Substitutions in an antibody Fv modelled against a molybdopterin synthase sulfur carrier subunit

An arginine in a surface loop is the most distinctive residue of this site, a positive charge beside a largely hydrophobic patch of strands. The target is the molybdopterin synthase sulfur carrier subunit of an unclassified member of the Euryarchaeota, possibly a single domain of it. All structures and binding outcomes here are computational predictions, with no experimental measurement behind them.

Target sequence: MRVTVRLMGPYKRAAGIDGDVALDVREPTLGGVLEALAERFPEAGRKLRRSRGKIDPAVWVVLNDAVLRGATPAHAVKDGDRIAFVPIVGGGLR

Starting Fv sequence: VH: EVQLVQSGAEVKKPGASVKVSCKASGYTFTDYAIYWVRQAPGQGLEWIGEILPVISATNFNEKFKSRATLTVDTSTSTAYLELSSLRSEDTAVYYCARLQGDAYWGQGTLVTVSS VL: DIQMTQSPSSLSASVGDRVTITCKASQNIDNYLAWFQQKPGKAPKGLIRSASTLESGVPSRFSGSGSGTDFTLTISSLQPEDFATYYCQQSLGTTLTFGQGTKVEIK

Folding the sequences together gives this model.
């Protein structure tokens, strides 16, 4: 399946991209999106993930224009989804 | 030093709209979401929605989704709530807040809807 | 949607008393819980974030505990300035919900 990803701040710089990127994703989850990102952009993928594929808690996930607080790799995604990874300052609302 | 300063009190008739402003200072505006919360007289706190200024992403309480609009002007570090089709039940103090890390609240804006 | 239920709805206590307010979530919210204090005519004030982290400048007599569904705000020795209404607030996912509030009155 195919998704569109936007990287911001340090993740955008690490990937060296100038806009949104389309990714072919095998597993239909945020974990699958992160794996596809790490394959194409290894440095950005490393910055977005913690051990065992967990999402860095300093990152907010925006899925189809909605902020998803506490997002996990198991969260489902579908074909045509738009995902942004947004760096958060100050530890976020937890 | 973080401050959220809201626009002044409003008196509206049923069916009108109101637009409340929230000017942020003392921090990087685009790094934090702005939350909107209201409190009717003698009642508890009720979340309206939030906006993340860097990409204008929004979440809404479903109760307000059809009538509430959240916007930002990043050049002035200002967030806006517009609530349309006002009813007497919308009489409340409206707050903006930054709730990431330590919490910061605006002073509140009283909106009175009277027939 | 996630429901937040505070207990009790109100209480009366004397200065120096230990006060405990509970908040229950209708589903697991991990530690995505905050506590706020509000005095009449004023904006809310943050006390606790992430279930147990005390906000800057908040007196150490305030503490928060719990995770998952059951959370507690404790005031170890109630002071006259603690007369207020207290709210819990969850923030997991795409919603944000306040508890109904707990009014603390000084006897």
């Amino acid at each position: 399946m195919r998704v569109t990803v936007r990287l911001m701040g340090p993740y955008k710089r690490a990937a060296g991209i100038d806009g949104d990127v389309a990714l072919d994703v095998r597993e239909p989850t945020l974990g699958g999106v992160l794996e596809a990102l790490a394959e194409r952009f290894p440095e950005a993928g490393r910055k977005l993930r913690r051990s065992r594929g967990k999402i860095d808690p300093a990152v907010w996930v925006v899925l189809n224009d909605a902020v998803l607080r506490g997002a996990t790799p198991a969260h489902a995604v579908k074909d045509g989804d738009r995902i942004a990874f947004v760096p958060i300052v100050g530890g976020g609302l937890r | 030093e973080v401050q959220l300063v809201q626009s002044g009190a409003e008196v509206k008739k049923p069916g009108a709209s109101v637009k409340v402003s929230c000017k942020a200072s003392g921090y990087t505006f685009t790094d934090y979401a702005i939350y909107w919360v209201r409190q009717a007289p003698g009642q508890g706190l009720e979340w309206i929605g939030e906006i993340l200024p860097v990409i204008s992403a929004t979440n809404f309480n479903e109760k307000f989704k059809s009538r509430a609009t959240l916007t930002v002007d990043t050049s002035t570090s200002t967030a806006y709530l517009e609530l349309s089709s006002l009813r007497s039940e919308d009489t409340a103090v409206y707050y903006c807040a930054r709730l990431q890390g330590d919490a910061y609240w605006g002073q509140g804006t009283l909106v009175t809807v009277s027939s | 949607d996630i429901q937040m239920t505070q207990s009790p709805s109100s209480l009366s206590a004397s200065v120096g008393d230990r006060v405990t307010i509970t908040c229950k979530a209708s589903q697991n919210i991990d530690n995505y819980l905050a506590w706020f204090q509000q005095k009449p005519g004023k904006a809310p004030k943050g006390l606790i974030r992430s279930a147990s982290t005390l906000e800057s400048g908040v007196p150490s007599r305030f503490s928060g505990s719990g995770s998952g569904t059951d959370f507690t705000l404790t005031i170890s020795s109630l002071q006259p300035e603690d007369f207020a209404t207290y709210y819990c607030q969850q923030s997991l996912g795409t919603t944000l919900t306040f508890g109904q509030g707990t009014k603390v009155e000084i006897k």

Binder residues are marked HC (heavy chain) or LC (light chain), and unmarked residues belong to the target. Numbering is sequential along each chain. Initially, CDR-H2 covers Met8, Trp60, Val62 and Val86, while HC Glu50 and the CDR-L3 backbone engage the loop arginine, Arg69. Each trial modifies the incumbent, the best design so far, and is compared with it.

Trial 1. With HC p.Asp31Ser and HC p.Val54Ile, the design is superior by the score. HC Ser31 in CDR-H1 still rests on Val89, and HC Ile54 in CDR-H2 still meets Met8. HC Leu52 loses Val86, and HC Ile55 loosens from Met8 and Val62, so the contacts do not explain the gain. Both substitutions enter the incumbent.

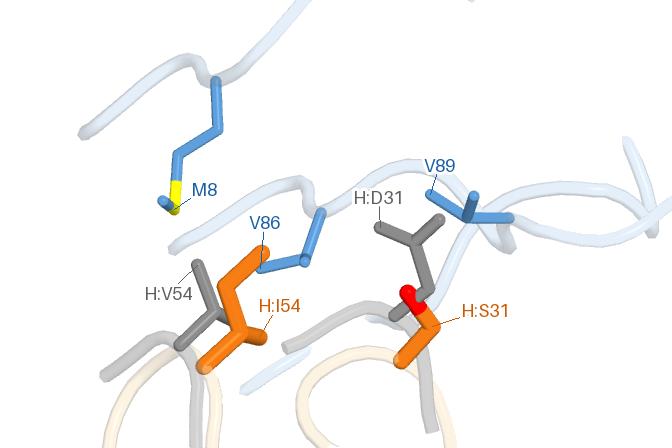
HC p.Val54Ile and HC p.Asp31Ser near Met8, Val86 and Val89, with old side chains gray, new ones orange and target residues blue. Throughout, dashed lines are the polar contacts of just the one model drawn; some don't hold up in repeat predictions, and the text doesn't count them.

Trial 2. HC p.Ile55Ser is expected to give a much weaker binder. The isoleucine lightly brushes Arg6, Met8, Val62, Ala84 and Val86, whereas serine only grazes Val62. A new backbone hydrogen bond from HC Ser31 to Trp60 does not compensate. A small polar side chain probably leaves this mostly nonpolar patch poorly covered, and the incumbent stands.

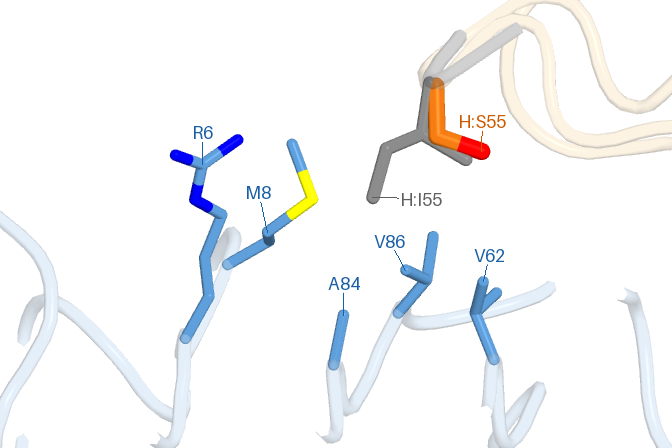
HC p.Ile55Ser with Arg6, Met8, Val62, Ala84 and Val86.

Trial 3. The combination of HC p.Asn59Phe, HC p.Gln100Met and LC p.Leu92Arg is far inferior by the score. In the incumbent, HC Asn59 hydrogen-bonds to the Val67 backbone, HC Gln100 lies against Trp60, and LC Leu92 touches Gly70. The variant cannot be placed reliably, so its contacts are unknown. Phenylalanine could not supply the asparagine's hydrogen bond, but any of the three may be responsible, and none is kept.

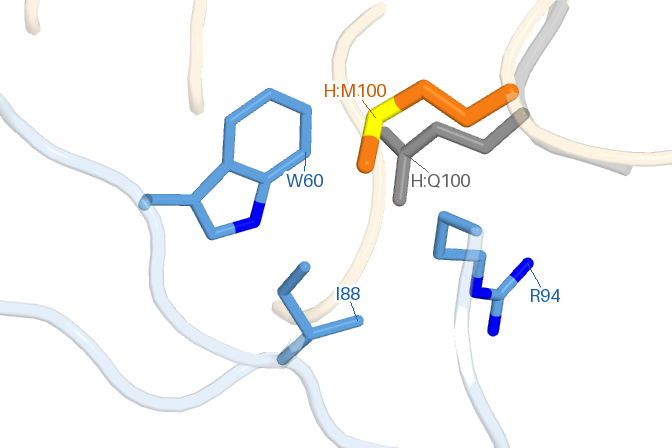
HC p.Gln100Met laid onto the earlier design's pose, with Trp60, Ile88 and Arg94.

Trial 4. Pairing HC p.Asn59Tyr with LC p.Gly93Asp yields what is expected to be a far weaker binder. Both original residues bond to the target's main chain, HC Asn59 at Val67 and LC Gly93 through its own backbone at Arg69. Again no dependable binding mode emerges. Larger side chains may disturb this close approach to the loop, and the pair is discarded.

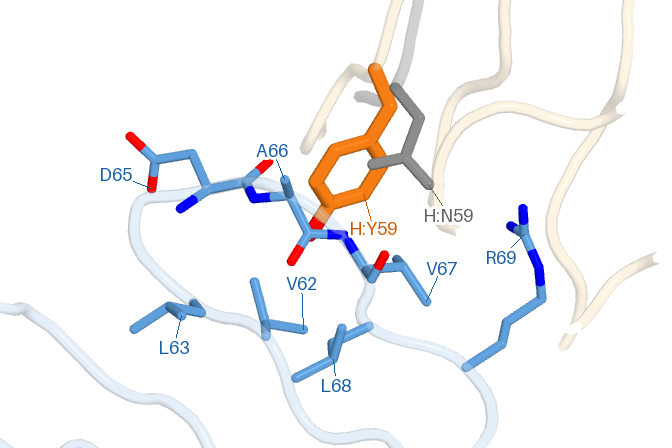
HC p.Asn59Tyr laid onto the earlier design's pose, with Val62, Leu63 and the Asp65 to Arg69 segment.

Trial 5. HC p.Ser31Asp, HC p.Gln100Glu and LC p.Thr94Tyr leave the design about level by the score. HC Asp31 keeps the Val89 contact, and HC Glu100 adds Gly92 and Leu93 to Trp60. LC Tyr94 spreads across Ala66, Val67 and Leu68, where threonine reaches only Leu68, and HC Ile55 regains Met8 and Val62. The extra contacts bring no net benefit, so the incumbent remains.

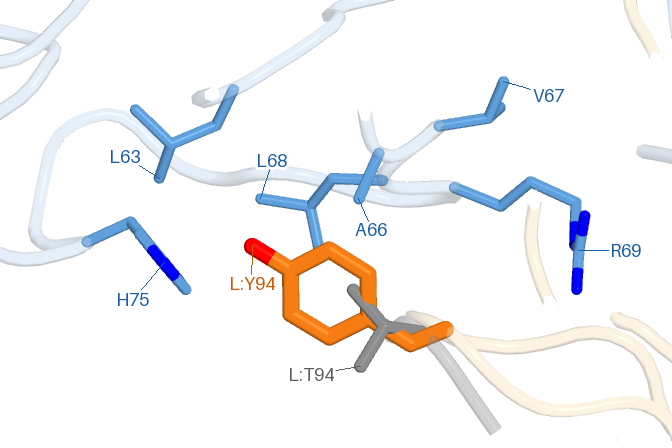
LC p.Thr94Tyr with Leu63, Ala66, Val67, Leu68, Arg69 and His75.

Trial 6. A design carrying HC p.Ile54Leu, HC p.Ala57Lys and LC p.Ser91Met is markedly inferior by the score. HC Leu54 retains Met8, and LC Met91 adds packing to its backbone bond with Arg69. HC Lys57 trades the alanine's packing on Val62 and Asp65 for a salt bridge to Asp65. Despite some gains elsewhere, HC Thr58 loses its backbone pairing with Asp65 and HC Leu52 leaves Val67. The salt bridge may come at the expense of a close CDR-H2 fit, and the set is rejected.

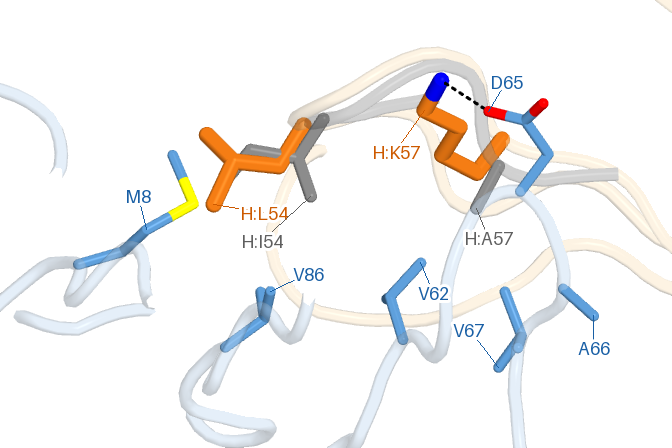
HC p.Ala57Lys and HC p.Ile54Leu with Met8, Val62, Asp65, Ala66, Val67 and Val86.

Trial 7. Together, HC p.Ser31Met, HC p.Glu50Tyr and HC p.Gln100Asp are expected to make a much weaker binder. HC Met31 reaches Pro87 as well as Val89, and HC Asp100 stays on Trp60. HC Tyr50 packs against and hydrogen-bonds to both Val67 and Arg69, but the glutamate's salt bridge is gone. Leaving Arg69 without that countercharge is a plausible cause, although it is not isolated. The incumbent is retained.

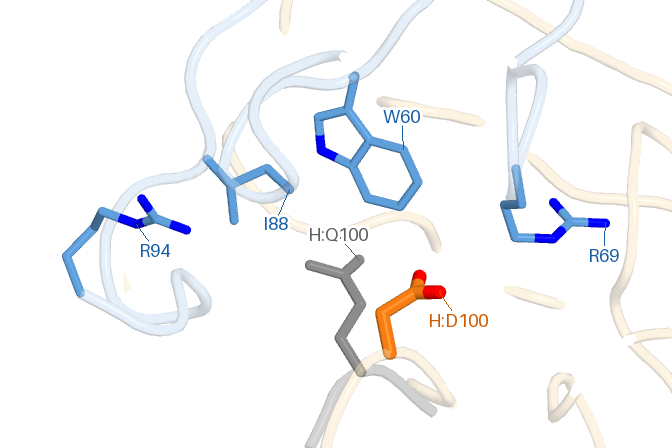
HC p.Gln100Asp with Trp60, Arg69, Ile88 and Arg94.

Trial 8. HC p.Ile54Gln, HC p.Thr58Ile and HC p.Asn59Ile produce a design greatly inferior by the score. The original residues provide packing on Met8, backbone pairing with Asp65 and a hydrogen bond to Val67, respectively. The variant's placement is too uncertain to assign contacts. Putting a polar group beside Met8 and removing the amide beside Val67 could both be costly, and nothing is carried forward.

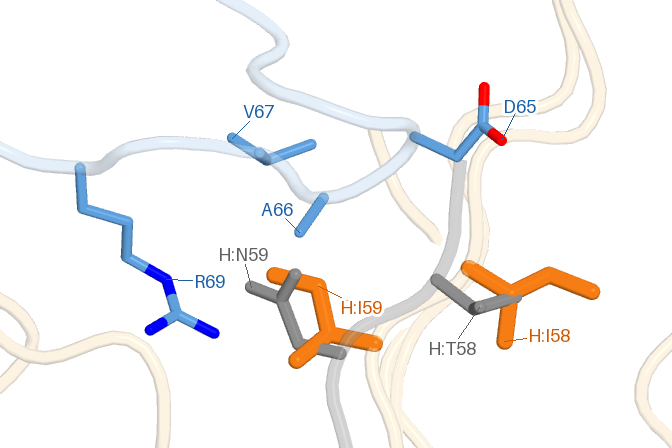
HC p.Asn59Ile and HC p.Thr58Ile laid onto the earlier design's pose, with Asp65, Ala66, Val67 and Arg69.

Trial 9. With HC p.Tyr32Ser, HC p.Ala57Gly and LC p.Thr94Ile, a far weaker binder is expected. HC Ser32 loses the tyrosine's light touch on Val89 and Gly90. HC Gly57 gives up Val62 and only skims Asp65, while LC Ile94 simply preserves the Leu68 contact. The two truncations seem the likelier causes, since they remove packing and glycine may loosen the backbone. The incumbent holds.

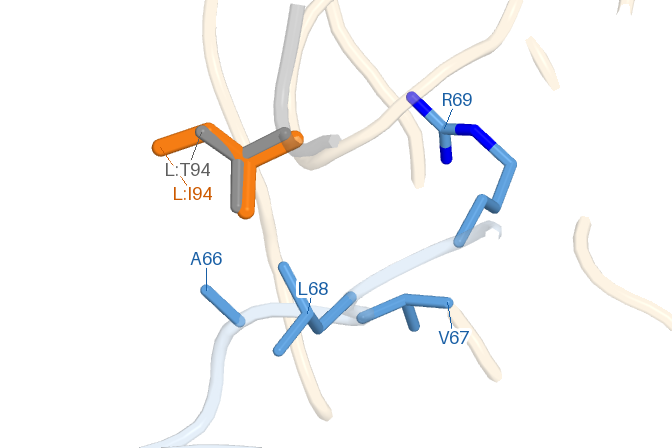
LC p.Thr94Ile with Ala66, Val67, Leu68 and Arg69.

Trial 10. LC p.Leu92Tyr is essentially equivalent by the score. Tyrosine sits against Gly70 just as leucine does. Nearby, LC Asn31 gains a hydrogen bond to Arg94, and LC Tyr32 gains packing on Arg69 and a bond to the Gly70 backbone, without net effect. This CDR-L3 position appears to tolerate either side chain, and leucine stays.

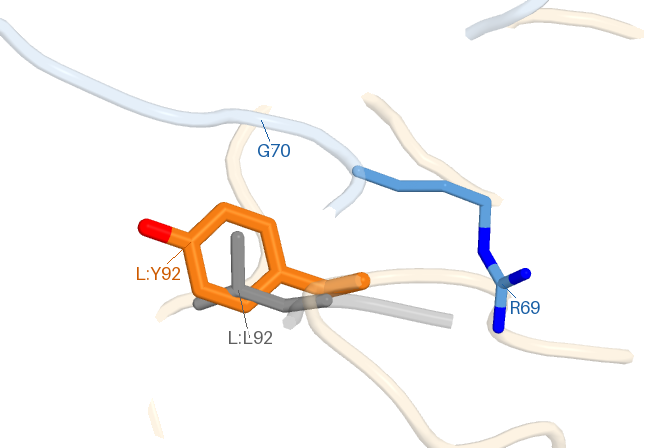
LC p.Leu92Tyr with Arg69 and Gly70.

Trial 11. HC p.Ala33Ile is expected to give a stronger binder. In the incumbent this CDR-H1 alanine makes no persistent contact, whereas isoleucine reaches both Trp60 and Val67. LC Gly93 also gains a further backbone hydrogen bond to Arg69, though HC Ala57 loses Val62. The larger nonpolar side chain probably fills spare room against the two hydrophobic residues. The variant becomes the incumbent.

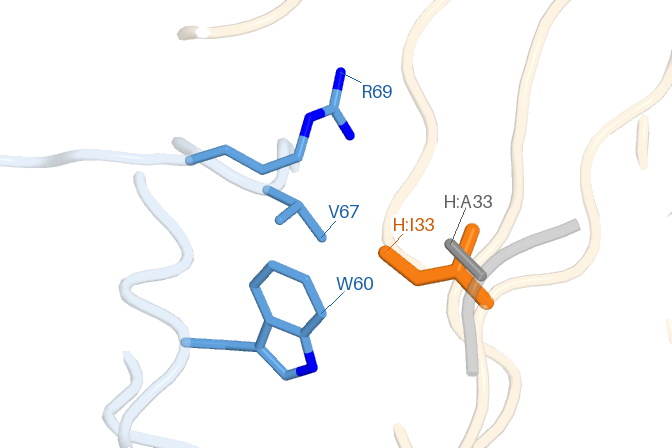
HC p.Ala33Ile with Trp60, Val67 and Arg69.

Trial 12. The set HC p.Ser31Asp, HC p.Ile33Leu and LC p.Thr95Ser is inferior by the score. HC Asp31 still meets Val89, LC Ser95 keeps the backbone bond to Arg69, and HC Leu33 touches Arg69 in addition to Trp60 and Val67. No contact is lost, so the decline has no evident structural cause. Leucine may fit less well than isoleucine, but it is not tested alone. The set is dropped.

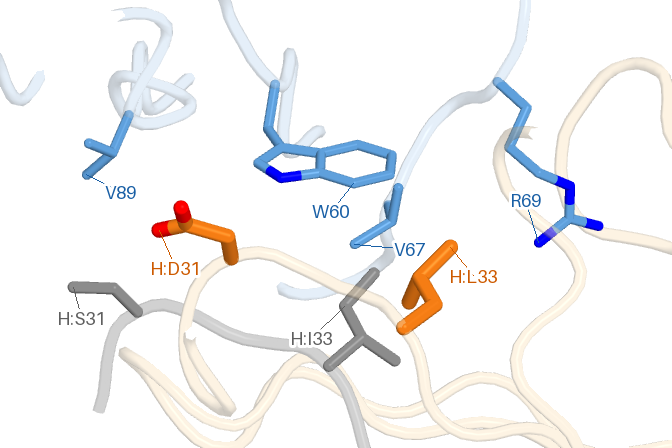
HC p.Ile33Leu and HC p.Ser31Asp with Trp60, Val67, Arg69 and Val89.

Trial 13. Combining HC p.Leu99Asp, LC p.Thr94Tyr and LC p.Leu96Met gives a design superior by the score. HC Asp99 in CDR-H3 exchanges the leucine's packing on Arg94 for a second salt bridge to Arg69. LC Tyr94 again covers Ala66 to Leu68, and LC Met96, like leucine, only grazes Arg69. The Fv shifts on the target, bringing HC Gln100 onto Ile88 and costing three CDR-L3 backbone bonds to Arg69. The added charge pair may outweigh those losses, though credit cannot be assigned. All three substitutions join the incumbent.

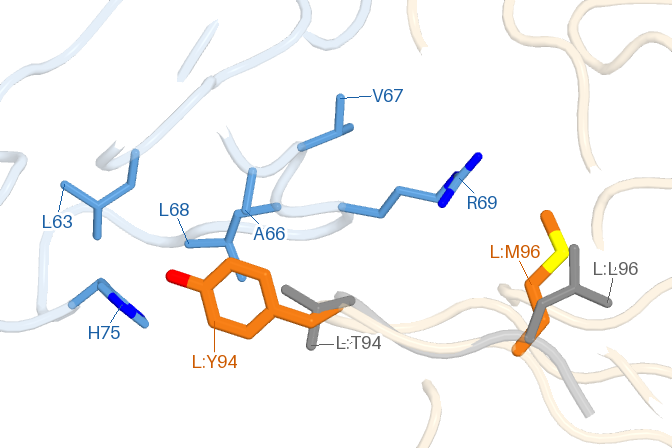
LC p.Thr94Tyr and LC p.Leu96Met with Leu63, Ala66, Val67, Leu68, Arg69 and His75.

Trial 14. HC p.Ile55Val is expected to bind about as well as the incumbent. Valine keeps the packing on Met8 and Val62, while HC Ala57 gains Ala66 and LC Arg49 bonds to the Gly91 backbone. Taken with the serine result, this suggests that nonpolar branching matters more here than one extra carbon. Isoleucine is retained.

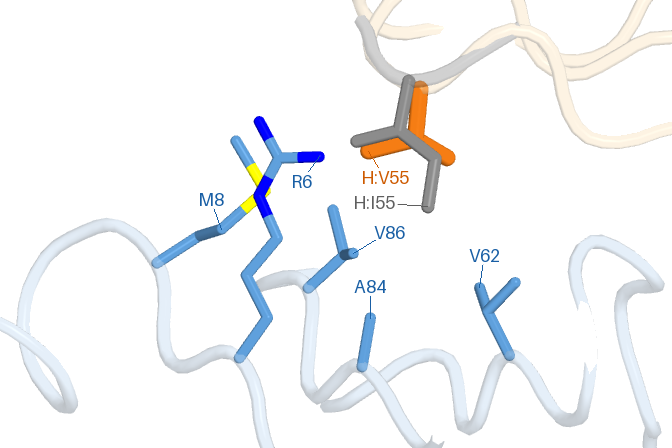
HC p.Ile55Val with Arg6, Met8, Val62, Ala84 and Val86.

Trial 15. After HC p.Asn59Gly and HC p.Asp99Tyr, the design is far inferior by the score. Neither new residue holds a lasting contact, so the asparagine's grip on Ala66 and Val67 and the aspartate's salt bridge both disappear. The binding mode shifts, adding packing on Val62 and Arg69 but breaking contacts of HC Leu52 with Val67, LC Tyr32 with Gly70 and LC Gly93 with Arg69. Losing two polar anchors probably unseats the Fv from the loop, and the pair is rejected.

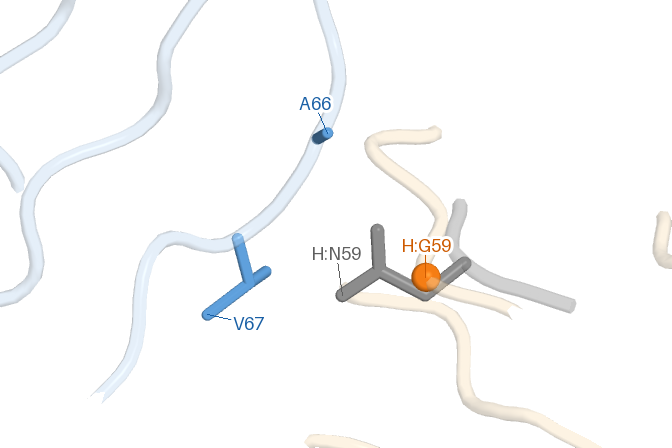
HC p.Asn59Gly with Ala66 and Val67.

Trial 16. LC p.Gly93Phe with LC p.Thr95Ser is expected to be a much weaker binder. LC Phe93 preserves the backbone pairing with Arg69 and adds packing on Leu68, while neither residue at LC position 95 steadily touches the target. The contacts do not account for the loss. CDR-L3 may depend on the conformational freedom of glycine or on internal support from threonine. The incumbent is unchanged.

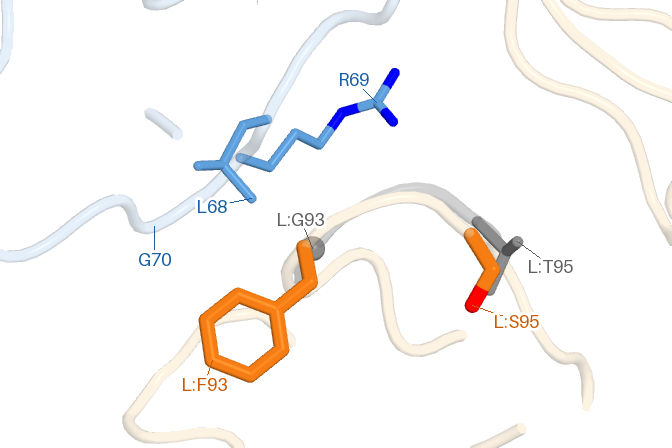
LC p.Gly93Phe and LC p.Thr95Ser with Leu68, Arg69 and Gly70.

Trial 17. HC p.Ile55Val, LC p.Tyr32Asn and LC p.Gly93Phe together are inferior by the score. HC Val55 now packs only on Met8, and HC Asn59 loses Ala66. In CDR-L1, LC Asn32 just skims Gly70, forfeiting the tyrosine's packing on Arg69 and Gly70 and its hydrogen bond to the Gly70 backbone. LC Phe93 keeps its backbone pairing and reaches Leu68 and His75, apparently without compensating. None is adopted.

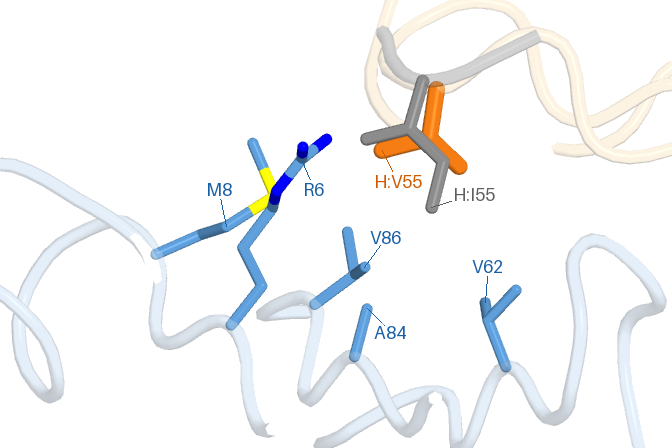
HC p.Ile55Val with Arg6, Met8, Val62, Ala84 and Val86.

Trial 18. With only LC p.Tyr32Asn and LC p.Gly93Phe, a weaker binder is again expected. Both residues repeat their contacts from the preceding trial, and HC Tyr32 gains a hydrogen bond to the Val89 backbone. The LC pair is therefore enough to cause a decline without HC Val55, although its two members are not separated. The incumbent stands.

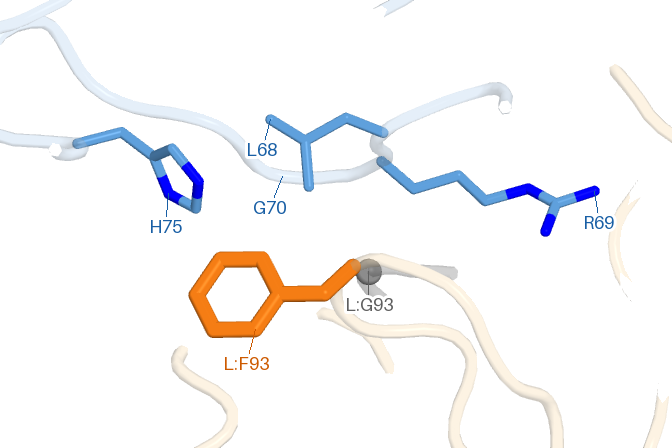
LC p.Gly93Phe with Leu68, Arg69, Gly70 and His75.

The best design overall is that of trial 13, which is far superior to the start by the score and has a confidently predicted interface. It carries HC p.Asp31Ser, HC p.Ala33Ile, HC p.Val54Ile, HC p.Leu99Asp, LC p.Thr94Tyr and LC p.Leu96Met.

Final Fv sequence: VH: EVQLVQSGAEVKKPGASVKVSCKASGYTFTSYIIYWVRQAPGQGLEWIGEILPIISATNFNEKFKSRATLTVDTSTSTAYLELSSLRSEDTAVYYCARDQGDAYWGQGTLVTVSS VL: DIQMTQSPSSLSASVGDRVTITCKASQNIDNYLAWFQQKPGKAPKGLIRSASTLESGVPSRFSGSGSGTDFTLTISSLQPEDFATYYCQQSLGYTMTFGQGTKVEIK

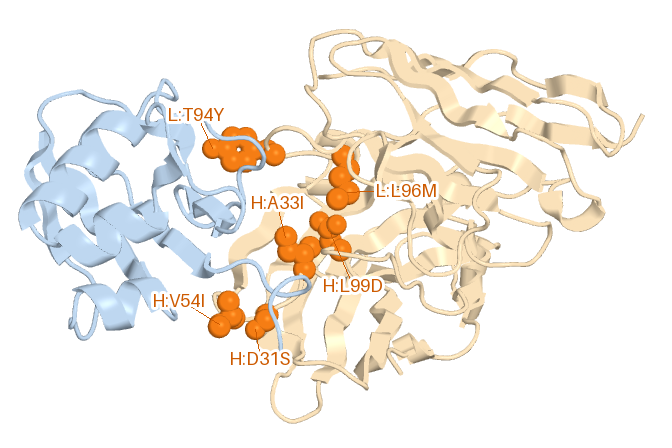
The whole final complex, with the target pale blue, the binder pale orange and side chains that differ from the start as orange spheres.

The predictions favor two acidic partners for Arg69, HC Glu50 and HC Asp99, with LC Gly93 pairing with its backbone. Along the same loop they favor HC Asn59 bonded to Val67, the HC Thr58 backbone paired with Asp65, a small HC Ala57, and tyrosines at LC positions 32 and 94 covering Arg69 to Gly70 and Ala66 to Leu68, respectively. The hydrophobic patch suits branched nonpolar side chains: HC Ile33 and HC Leu52 on Trp60 and Val67, HC Ile54 on Met8, and isoleucine or valine at HC position 55 over Met8 and Val62. HC Ser31, HC Tyr32 and HC Gln100 cover the Ile88 to Gly90 stretch.

The clearest substitution to avoid is serine at HC position 55. On evidence from combined substitutions only, the predictions also disfavor replacing HC Asn59, exchanging either acid for tyrosine, enlarging LC Gly93 and shortening either chain's Tyr32. Added contacts alone do not reliably improve predicted binding, particularly when they come with the loss of a salt bridge or of a hydrogen bond to the target's backbone.